A binder for this FixH family protein, from an unclassified Fictibacillus, faces a mixed surface of strands and loops. Lysines and arginines lie among hydrophobic side chains and exposed backbone groups, so a partner must accommodate charge, nonpolar surface and hydrogen bonding within one small area.

Target sequence, possibly a single domain: MKHIFLLTFLFLLSACNNHVHNHHSSTTEEIMDNSKPVHVDVKVVPDKPKKGQPFSIQAKVTQDNLIVTDADEVIFEVWQDGTSQHTKIRSKTPQKNGLYYIRPKFNKAGKYHVIAHVTAREMHTMPQKQFIVQ

Starting minibinder, 76 residues: MKYKITARDVETGERVEIRVFREDGRVVVELDRKDAEYEIPVESEEDFSYEVDPRTFRPIVRVQGVEFNLIRVEEE

Folding the sequences together gives this model.
Amino acid sequence: MKHIFLLTFLFLLSACNNHVHNHHSSTTEEIMDNSKPVHVDVKVVPDKPKKGQPFSIQAKVTQDNLIVTDADEVIFEVWQDGTSQHTKIRSKTPQKNGLYYIRPKFNKAGKYHVIAHVTAREMHTMPQKQFIVQ
Amino acid sequence: MKYKITARDVETGERVEIRVFREDGRVVVELDRKDAEYEIPVESEEDFSYEVDPRTFRPIVRVQGVEFNLIRVEEE
Repeated sequence: MKHIFLLTFLFLLSACNNHVHNHHSSTTEEIMDNSKPVHVDVKVVPDKPKKGQPFSIQAKVTQDNLIVTDADEVIFEVWQDGTSQHTKIRSKTPQKNGLYYIRPKFNKAGKYHVIAHVTAREMHTMPQKQFIVQ
Repeated sequence: MKYKITARDVETGERVEIRVFREDGRVVVELDRKDAEYEIPVESEEDFSYEVDPRTFRPIVRVQGVEFNLIRVEEE
């Protein structure tokens, strides 16, 4: 029966790949503006999450006060204060409001850190924020 | 339809639970580690995939580039 589960599992994965961009971003070349900085603002929502409850970490990426939703890469690196184990989660599609995000749930209260590693417009920007999980 | 995968991190040996389910019309993976859980929408094979290790012939599950040796799959 284990082999049957594996085969069924494979078909489910294939069925989930429904995004057909064919040739994703090749329709037009974007104009790269390297003269203006990319800014990244990181927020934790709610600002003091409770242990055992899912919450959101968001990155607002802007250039010249315009929201950037086509960043080349956004990675959230998260760890508990005083630990060496850092978790990296890639965020690909922003929310409808244009914010990149991840949705963690932590089972220990305490101080945490997040770095948003953002590559956009040939720039790499990585702000860090601290927050408390209650 | 939900699947619960018990697996082991290939590099660290940590036992994890990987839950696969559908939410709001898309597939979501919950990666459940010792003290933290992350929800990962599956948008491409890079987010979640399966293969057989050509060296050991064991099934490997990948979650955003992290490899896990498959131990058990349960359908719920």

Every structure here is computed, and each verdict on binding comes from a predicted interface score rather than a measurement.

At the outset, the binder's fourth strand pairs with the target's backbone at Arg103 and Lys105. Binder loops reach target Arg90, Lys92 and Thr93, while other binder residues touch a hydrophobic stretch near the target's N-terminus. Each design mutates the current lead, initially this starting binder.

## Design 1: position 35

Mutating aspartate 35 to leucine gives a design that is far inferior by the score. This loop aspartate forms a salt bridge with target Lys108 and a backbone hydrogen bond with Asn107. The variant has no reliable pose, perhaps because leucine gives up the charge pair without supplying a useful replacement contact.

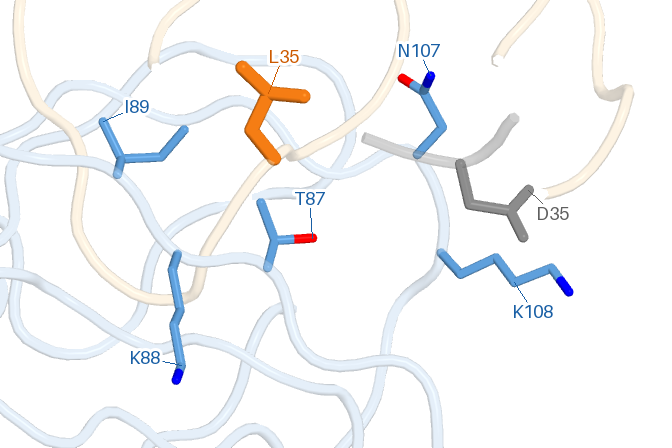
Aspartate 35 to leucine, laid onto the earlier pose near target Asn107 and Lys108, with the old side chain gray, the new one orange and target residues blue. The close-ups each come from a single predicted structure, whose polar contacts are dashed; some don't hold up in repeat predictions, and the text doesn't count them.

## Design 2: positions 40, 47 and 64

With isoleucine 40 to valine, aspartate 47 to serine and glutamine 64 to leucine, the binder is predicted to bind much worse. It shifts, and Val40 lies against target Ser91 and Ile102 instead of Ile89. Leu64 takes up Ile89 and bonds backbone to backbone with target Arg90, while Ser47 loses the salt bridge to Lys92. No single mutation can be blamed.

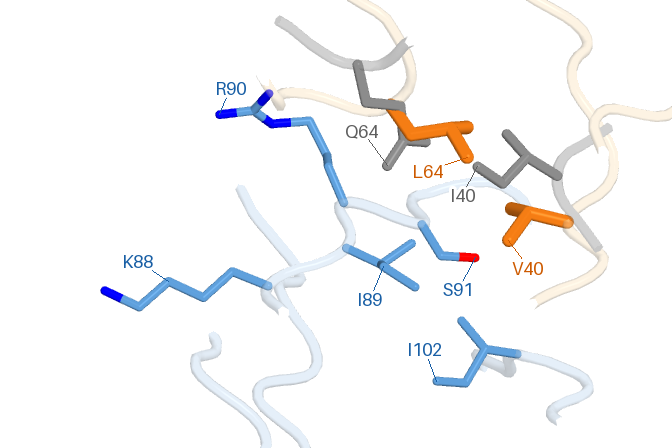
Glutamine 64 to leucine and isoleucine 40 to valine, with target Ile89, Arg90, Ser91 and Ile102.

## Design 3: positions 14 and 37

Glutamate 14 to tyrosine and glutamate 37 to leucine make the design less likely to bind, by the model. Position 14 only grazes target Gln85 before and after. Leu37 keeps the backbone bond and packing with target Lys105 but cannot form the salt bridge, a plausible cost, though the mutations are not separated.

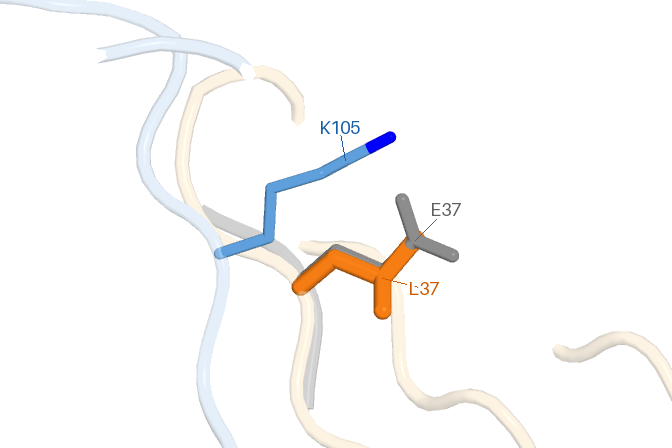
Glutamate 37 to leucine beside target Lys105.

## Design 4: positions 38, 39 and 59

Tyrosine 38 to leucine, glutamate 39 to aspartate and proline 59 to tryptophan together are predicted to bind far worse. The model finds no dependable pose. In the current lead, Tyr38 covers target Thr87, Ile89, Pro104 and Phe106, Glu39 pairs with Arg103, and Pro59 has no lasting contact. Shrinking both strand residues may leave this surface poorly covered, although the tryptophan could also contribute.

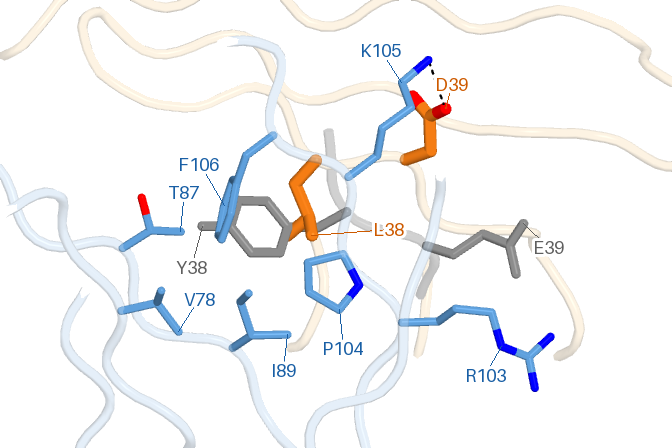
Tyrosine 38 to leucine and glutamate 39 to aspartate, with target Thr87, Ile89, Arg103, Pro104 and Phe106.

## Design 5: position 43

By the score, glutamate 43 to isoleucine is greatly inferior. The loop glutamate rests against target Lys92 and hydrogen bonds to Thr93, whereas the variant cannot be placed with confidence. A branched hydrocarbon probably suits this polar, positively charged spot poorly.

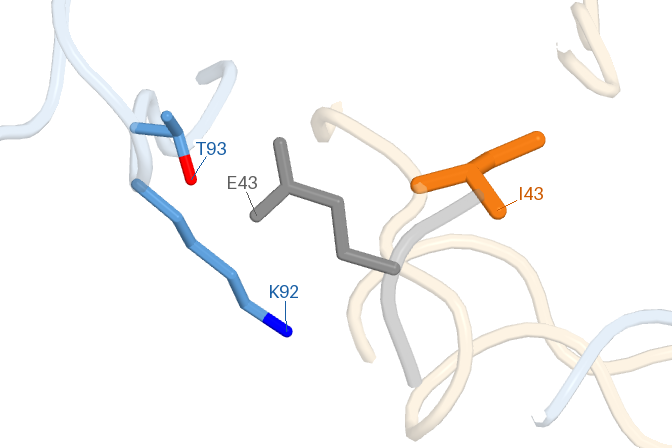
Glutamate 43 to isoleucine, laid onto the earlier pose beside target Lys92 and Thr93.

## Design 6: position 48

Phenylalanine 48 to leucine is predicted to bind worse. The ring lies against target Phe9 and Leu13, and the smaller leucine holds neither, presumably for lack of reach. As the binder shifts, its Pro41 gains target Ser91 and Tyr101, but its Ser44 and Glu46 release Lys92.

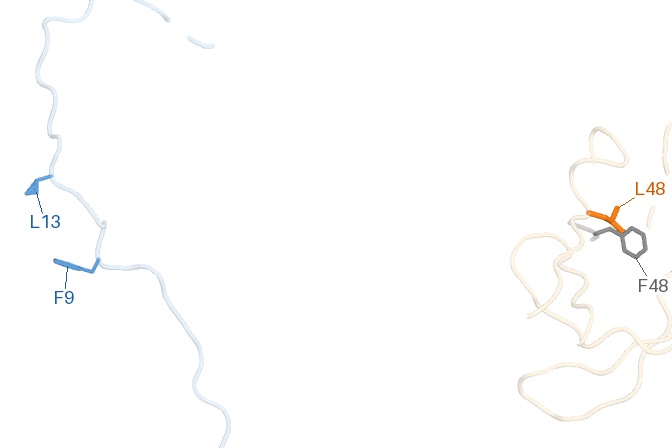
Phenylalanine 48 to leucine, with target Phe9 and Leu13.

## Design 7: position 37

Changing glutamate 37 to aspartate leaves the design much less likely to bind, by the model. The charge is conserved, yet no credible pose retains the pairing with target Lys105. Aspartate is shorter and generally a poor strand former, so it may disturb the backbone alignment.

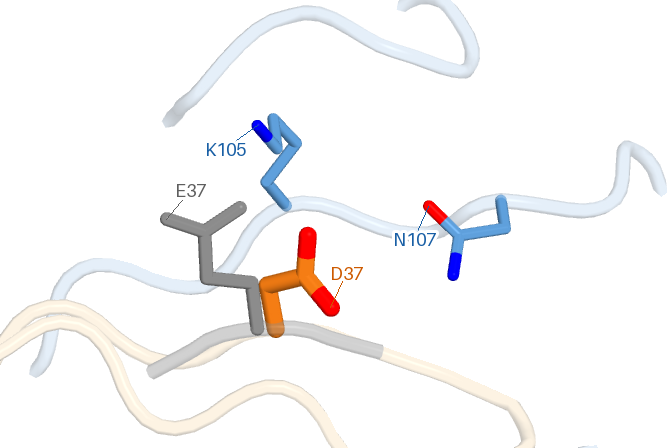
Glutamate 37 to aspartate near target Lys105 and Asn107.

## Design 8: positions 35 and 37

The combination of aspartate 35 to tyrosine and glutamate 37 to threonine is superior by the score and becomes the current lead. Both salt bridges, to target Lys108 and Lys105, disappear, while the backbone bonds to Asn107 and Lys105 remain. Tyr35 packs against target Phe106 and Tyr112 and hydrogen bonds to the backbone of Val78, a combination leucine cannot offer. Threonine favors strands and may steady the pairing. The credit belongs to the two jointly, and neither charge is indispensable.

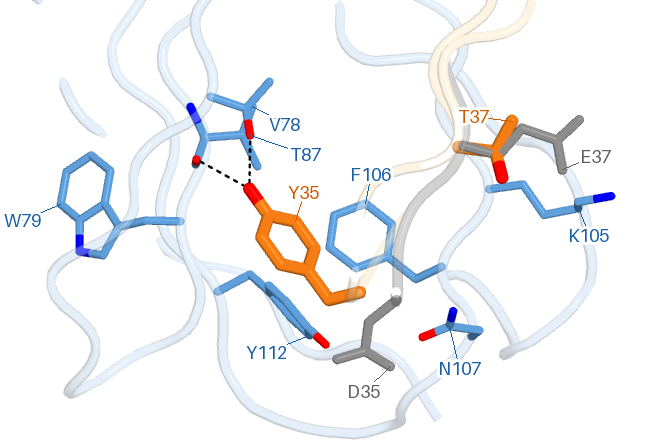
Aspartate 35 to tyrosine and glutamate 37 to threonine, with target Val78, Lys105, Phe106, Asn107 and Tyr112.

## Design 9: positions 34, 43 and 46

Lysine 34 to arginine, glutamate 43 to lysine and glutamate 46 to arginine yield a design predicted to bind far worse. In the current lead, Lys34 has a backbone hydrogen bond to target Asn107, Glu43 meets Lys92 and Thr93, and Glu46 forms salt bridges with Arg90 and Lys92. Placing positive charges opposite those basic residues probably causes repulsion, and no trustworthy pose emerges.

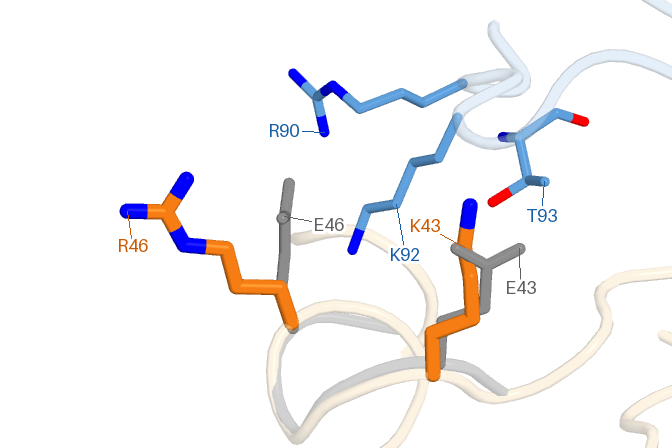
Glutamate 43 to lysine and glutamate 46 to arginine, laid onto the earlier pose near target Arg90, Lys92 and Thr93.

## Design 10: positions 14 and 39

With glutamate 14 to proline and glutamate 39 to aspartate, binding is far less likely, by the model. Glu14 hydrogen bonds to target Gln85 in the current lead, and Glu39 just brushes Arg103. The variant's placement is uncertain. Both mutations put poor strand formers into strands, so either could distort the binder.

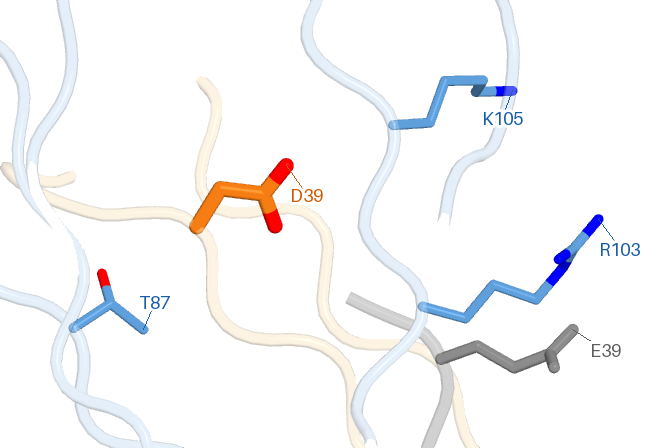
Glutamate 39 to aspartate, laid onto the earlier pose near target Arg103 and Lys105.

## Design 11: positions 44, 46 and 64

Serine 44 to glycine, glutamate 46 to phenylalanine and glutamine 64 to glycine are predicted to bind better, and all pass into the current lead. Positions 44 and 46 give up their polar contacts with the target, and neither replacement makes a steady one. Gly64 bonds backbone to backbone with target Arg90, where glutamine had both packed and hydrogen bonded.

In the shifted pose, binder Tyr38, Glu39 and Pro41 meet target Phe106, Arg103 and Thr93, respectively. Better seating of this strand may explain the gain. Leu64 made the same backbone bond in design 2, so that bond alone does not ensure improvement.

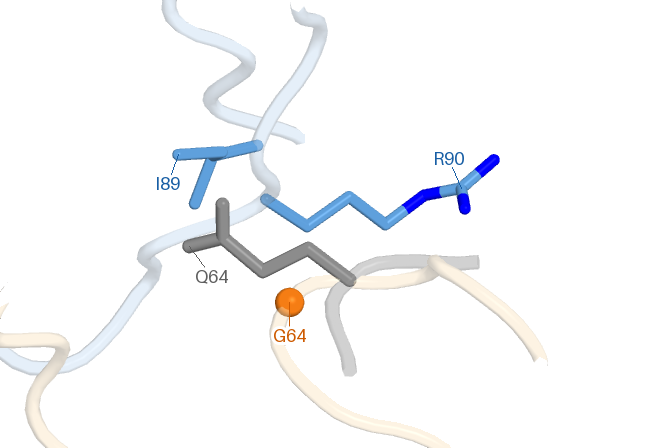
Glutamine 64 to glycine beside target Ile89 and Arg90, with the old binder laid onto the new pose.

## Design 12: position 43

Glutamate 43 to aspartate is about equal by the score, and the current lead stays. Both residues make a backbone hydrogen bond to target Thr93. Given the earlier isoleucine and lysine variants, acidic character seems to matter here more than length.

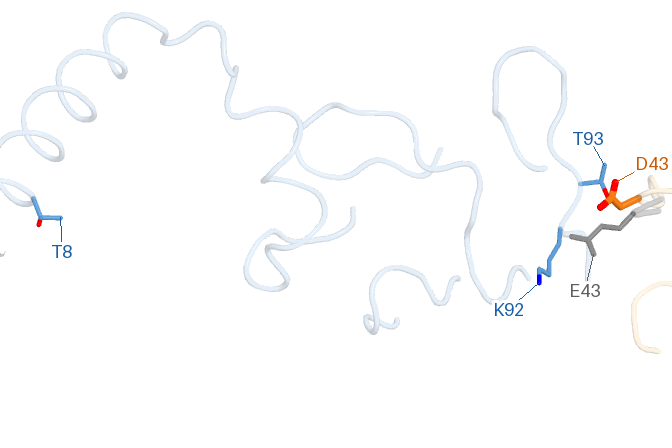
Glutamate 43 to aspartate near target Lys92 and Thr93.

## Design 13: positions 24 and 40

Aspartate 24 to valine with isoleucine 40 to threonine is predicted to bind much worse. Asp24 has no persistent target contact, while Ile40 lies against target Ile89. The variant lacks a convincing pose, possibly because smaller, polar threonine weakens that hydrophobic contact. An effect of valine on its loop cannot be excluded.

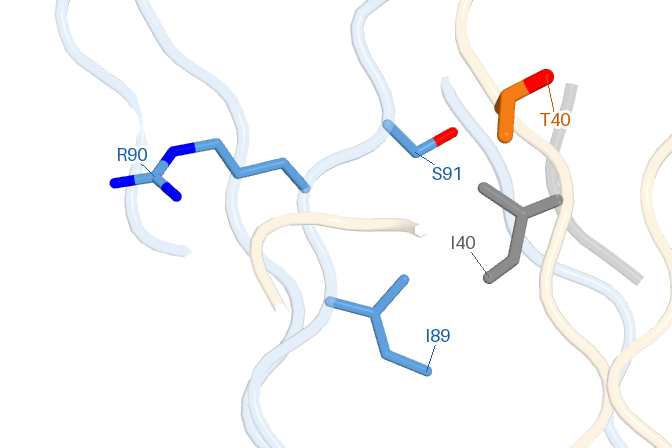
Isoleucine 40 to threonine, laid onto the earlier pose near target Ile89, Arg90 and Ser91.

## Design 14: position 65

Glycine 65 to asparagine proves far inferior by the score. The glycine skims target Arg90, and the asparagine merely skims Lys88. However, the binder moves, its Gly64 loses the backbone bond to Arg90, and its Glu39 leaves target Arg103. This loop may have no room for a side chain when closely seated.

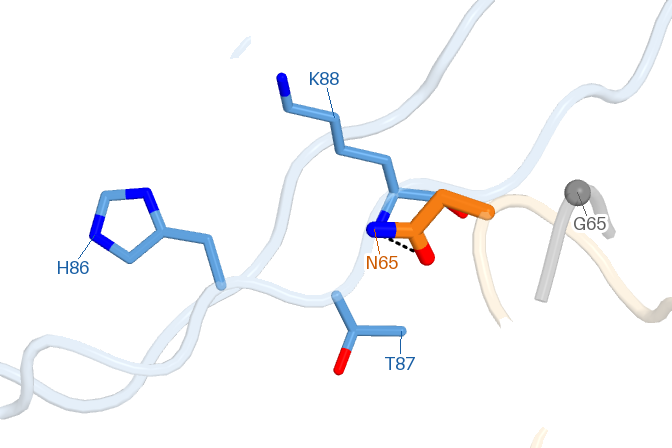
Glycine 65 to asparagine near target Thr87 and Lys88, with the old binder laid onto the new pose.

## Design 15: position 26

By the model, arginine 26 to glutamine makes binding more likely, and this design becomes the current lead. The arginine, on the third strand, packs against target Thr93, whereas glutamine only lightly touches Thr93 and Tyr101. The contacts do not explain the gain, though removing a positive charge near a basic surface may help.

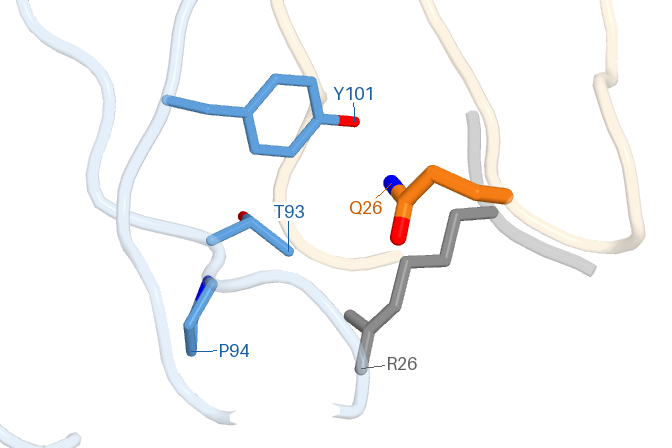
Arginine 26 to glutamine, with target Thr93, Pro94 and Tyr101.

## Design 16: position 37

Threonine 37 to tyrosine is predicted to bind far worse. Threonine both packs against target Lys105 and pairs with its backbone, but the tyrosine variant has no well-defined pose. Since both residues suit strands, the bulk of the ring is the likelier problem.

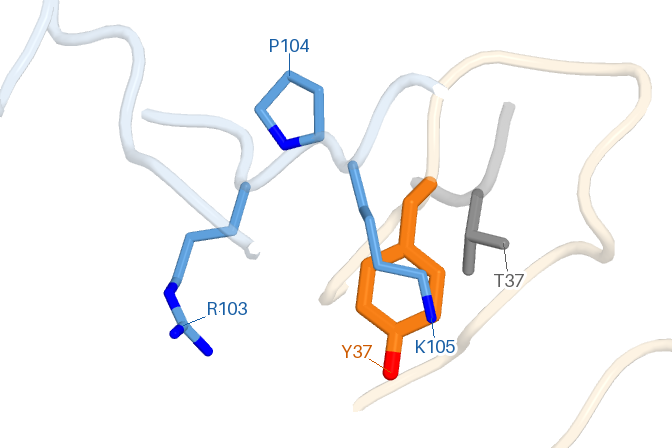
Threonine 37 to tyrosine, laid onto the earlier pose beside target Arg103, Pro104 and Lys105.

## Design 17: position 41

Proline 41 to leucine gives a design much less likely to bind, by the model. Leucine keeps proline's contacts with target Thr93 and Tyr101 and adds Gln95. Meanwhile binder Ile40 loses target Ile89, and binder Glu23 loses its salt bridge with Arg103. Proline's compact, rigid ring may be what holds this end of the strand in position.

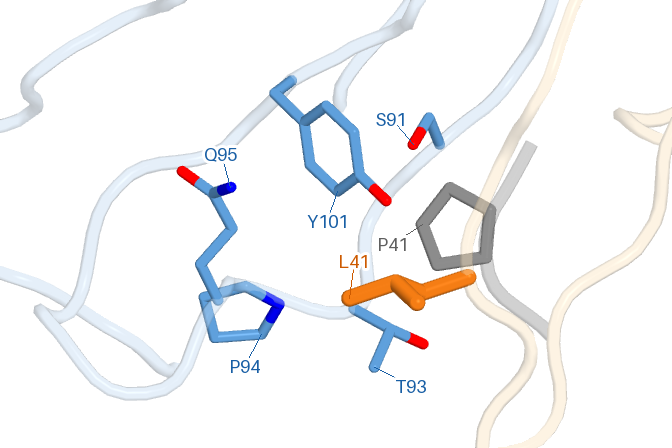
Proline 41 to leucine, with target Thr93, Gln95 and Tyr101.

## What the target asks of a binder

Design 15 is the best overall, with a confidently modelled interface, and is predicted to bind far better than the start. It carries Gln26, Tyr35, Thr37, Gly44, Phe46 and Gly64.

Final sequence: MKYKITARDVETGERVEIRVFREDGQVVVELDRKYATYEIPVEGEFDFSYEVDPRTFRPIVRVGGVEFNLIRVEEE

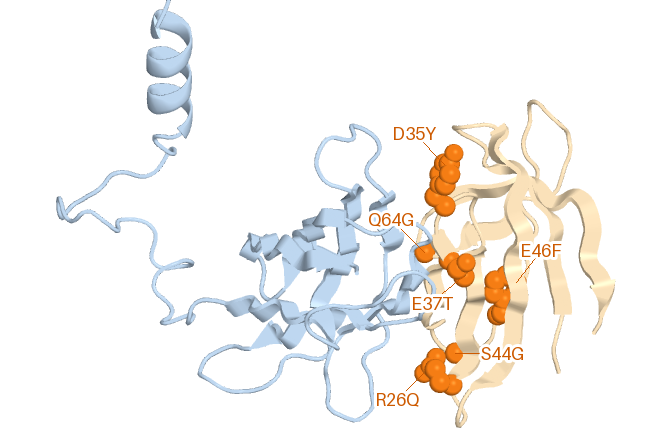
The final complex, with the target pale blue, the binder pale orange and side chains that differ from the start as orange spheres.

The predictions favor backbone pairing above all: binder positions 35, 37 and 39 with target Asn107, Lys105 and Arg103, and position 64 with Arg90. Along this stretch they favor tyrosine at 35, which finally rests against target Lys108, and compact threonine at 37. Binder Ala36, Tyr38 and Ile40 cover the hydrophobic patch around target Ile89, Pro104 and Phe106, and Pro41 sits against Thr93 and Tyr101.

Acidic residues are favored selectively, with binder Glu23 and Glu39 facing target Arg103 and either acid at 43. The loop near target Arg90 appears to suit glycine at binder positions 64 and 65, and neutral glutamine is preferred to arginine at 26.

The predictions disfavor leucine at binder positions 35, 41 and 48, aspartate or tyrosine at 37, isoleucine at 43 and asparagine at 65. Less certainly, because these mutations come in groups, they argue against shrinking residues 38 to 40 or placing positive charge opposite target Arg90 and Lys92.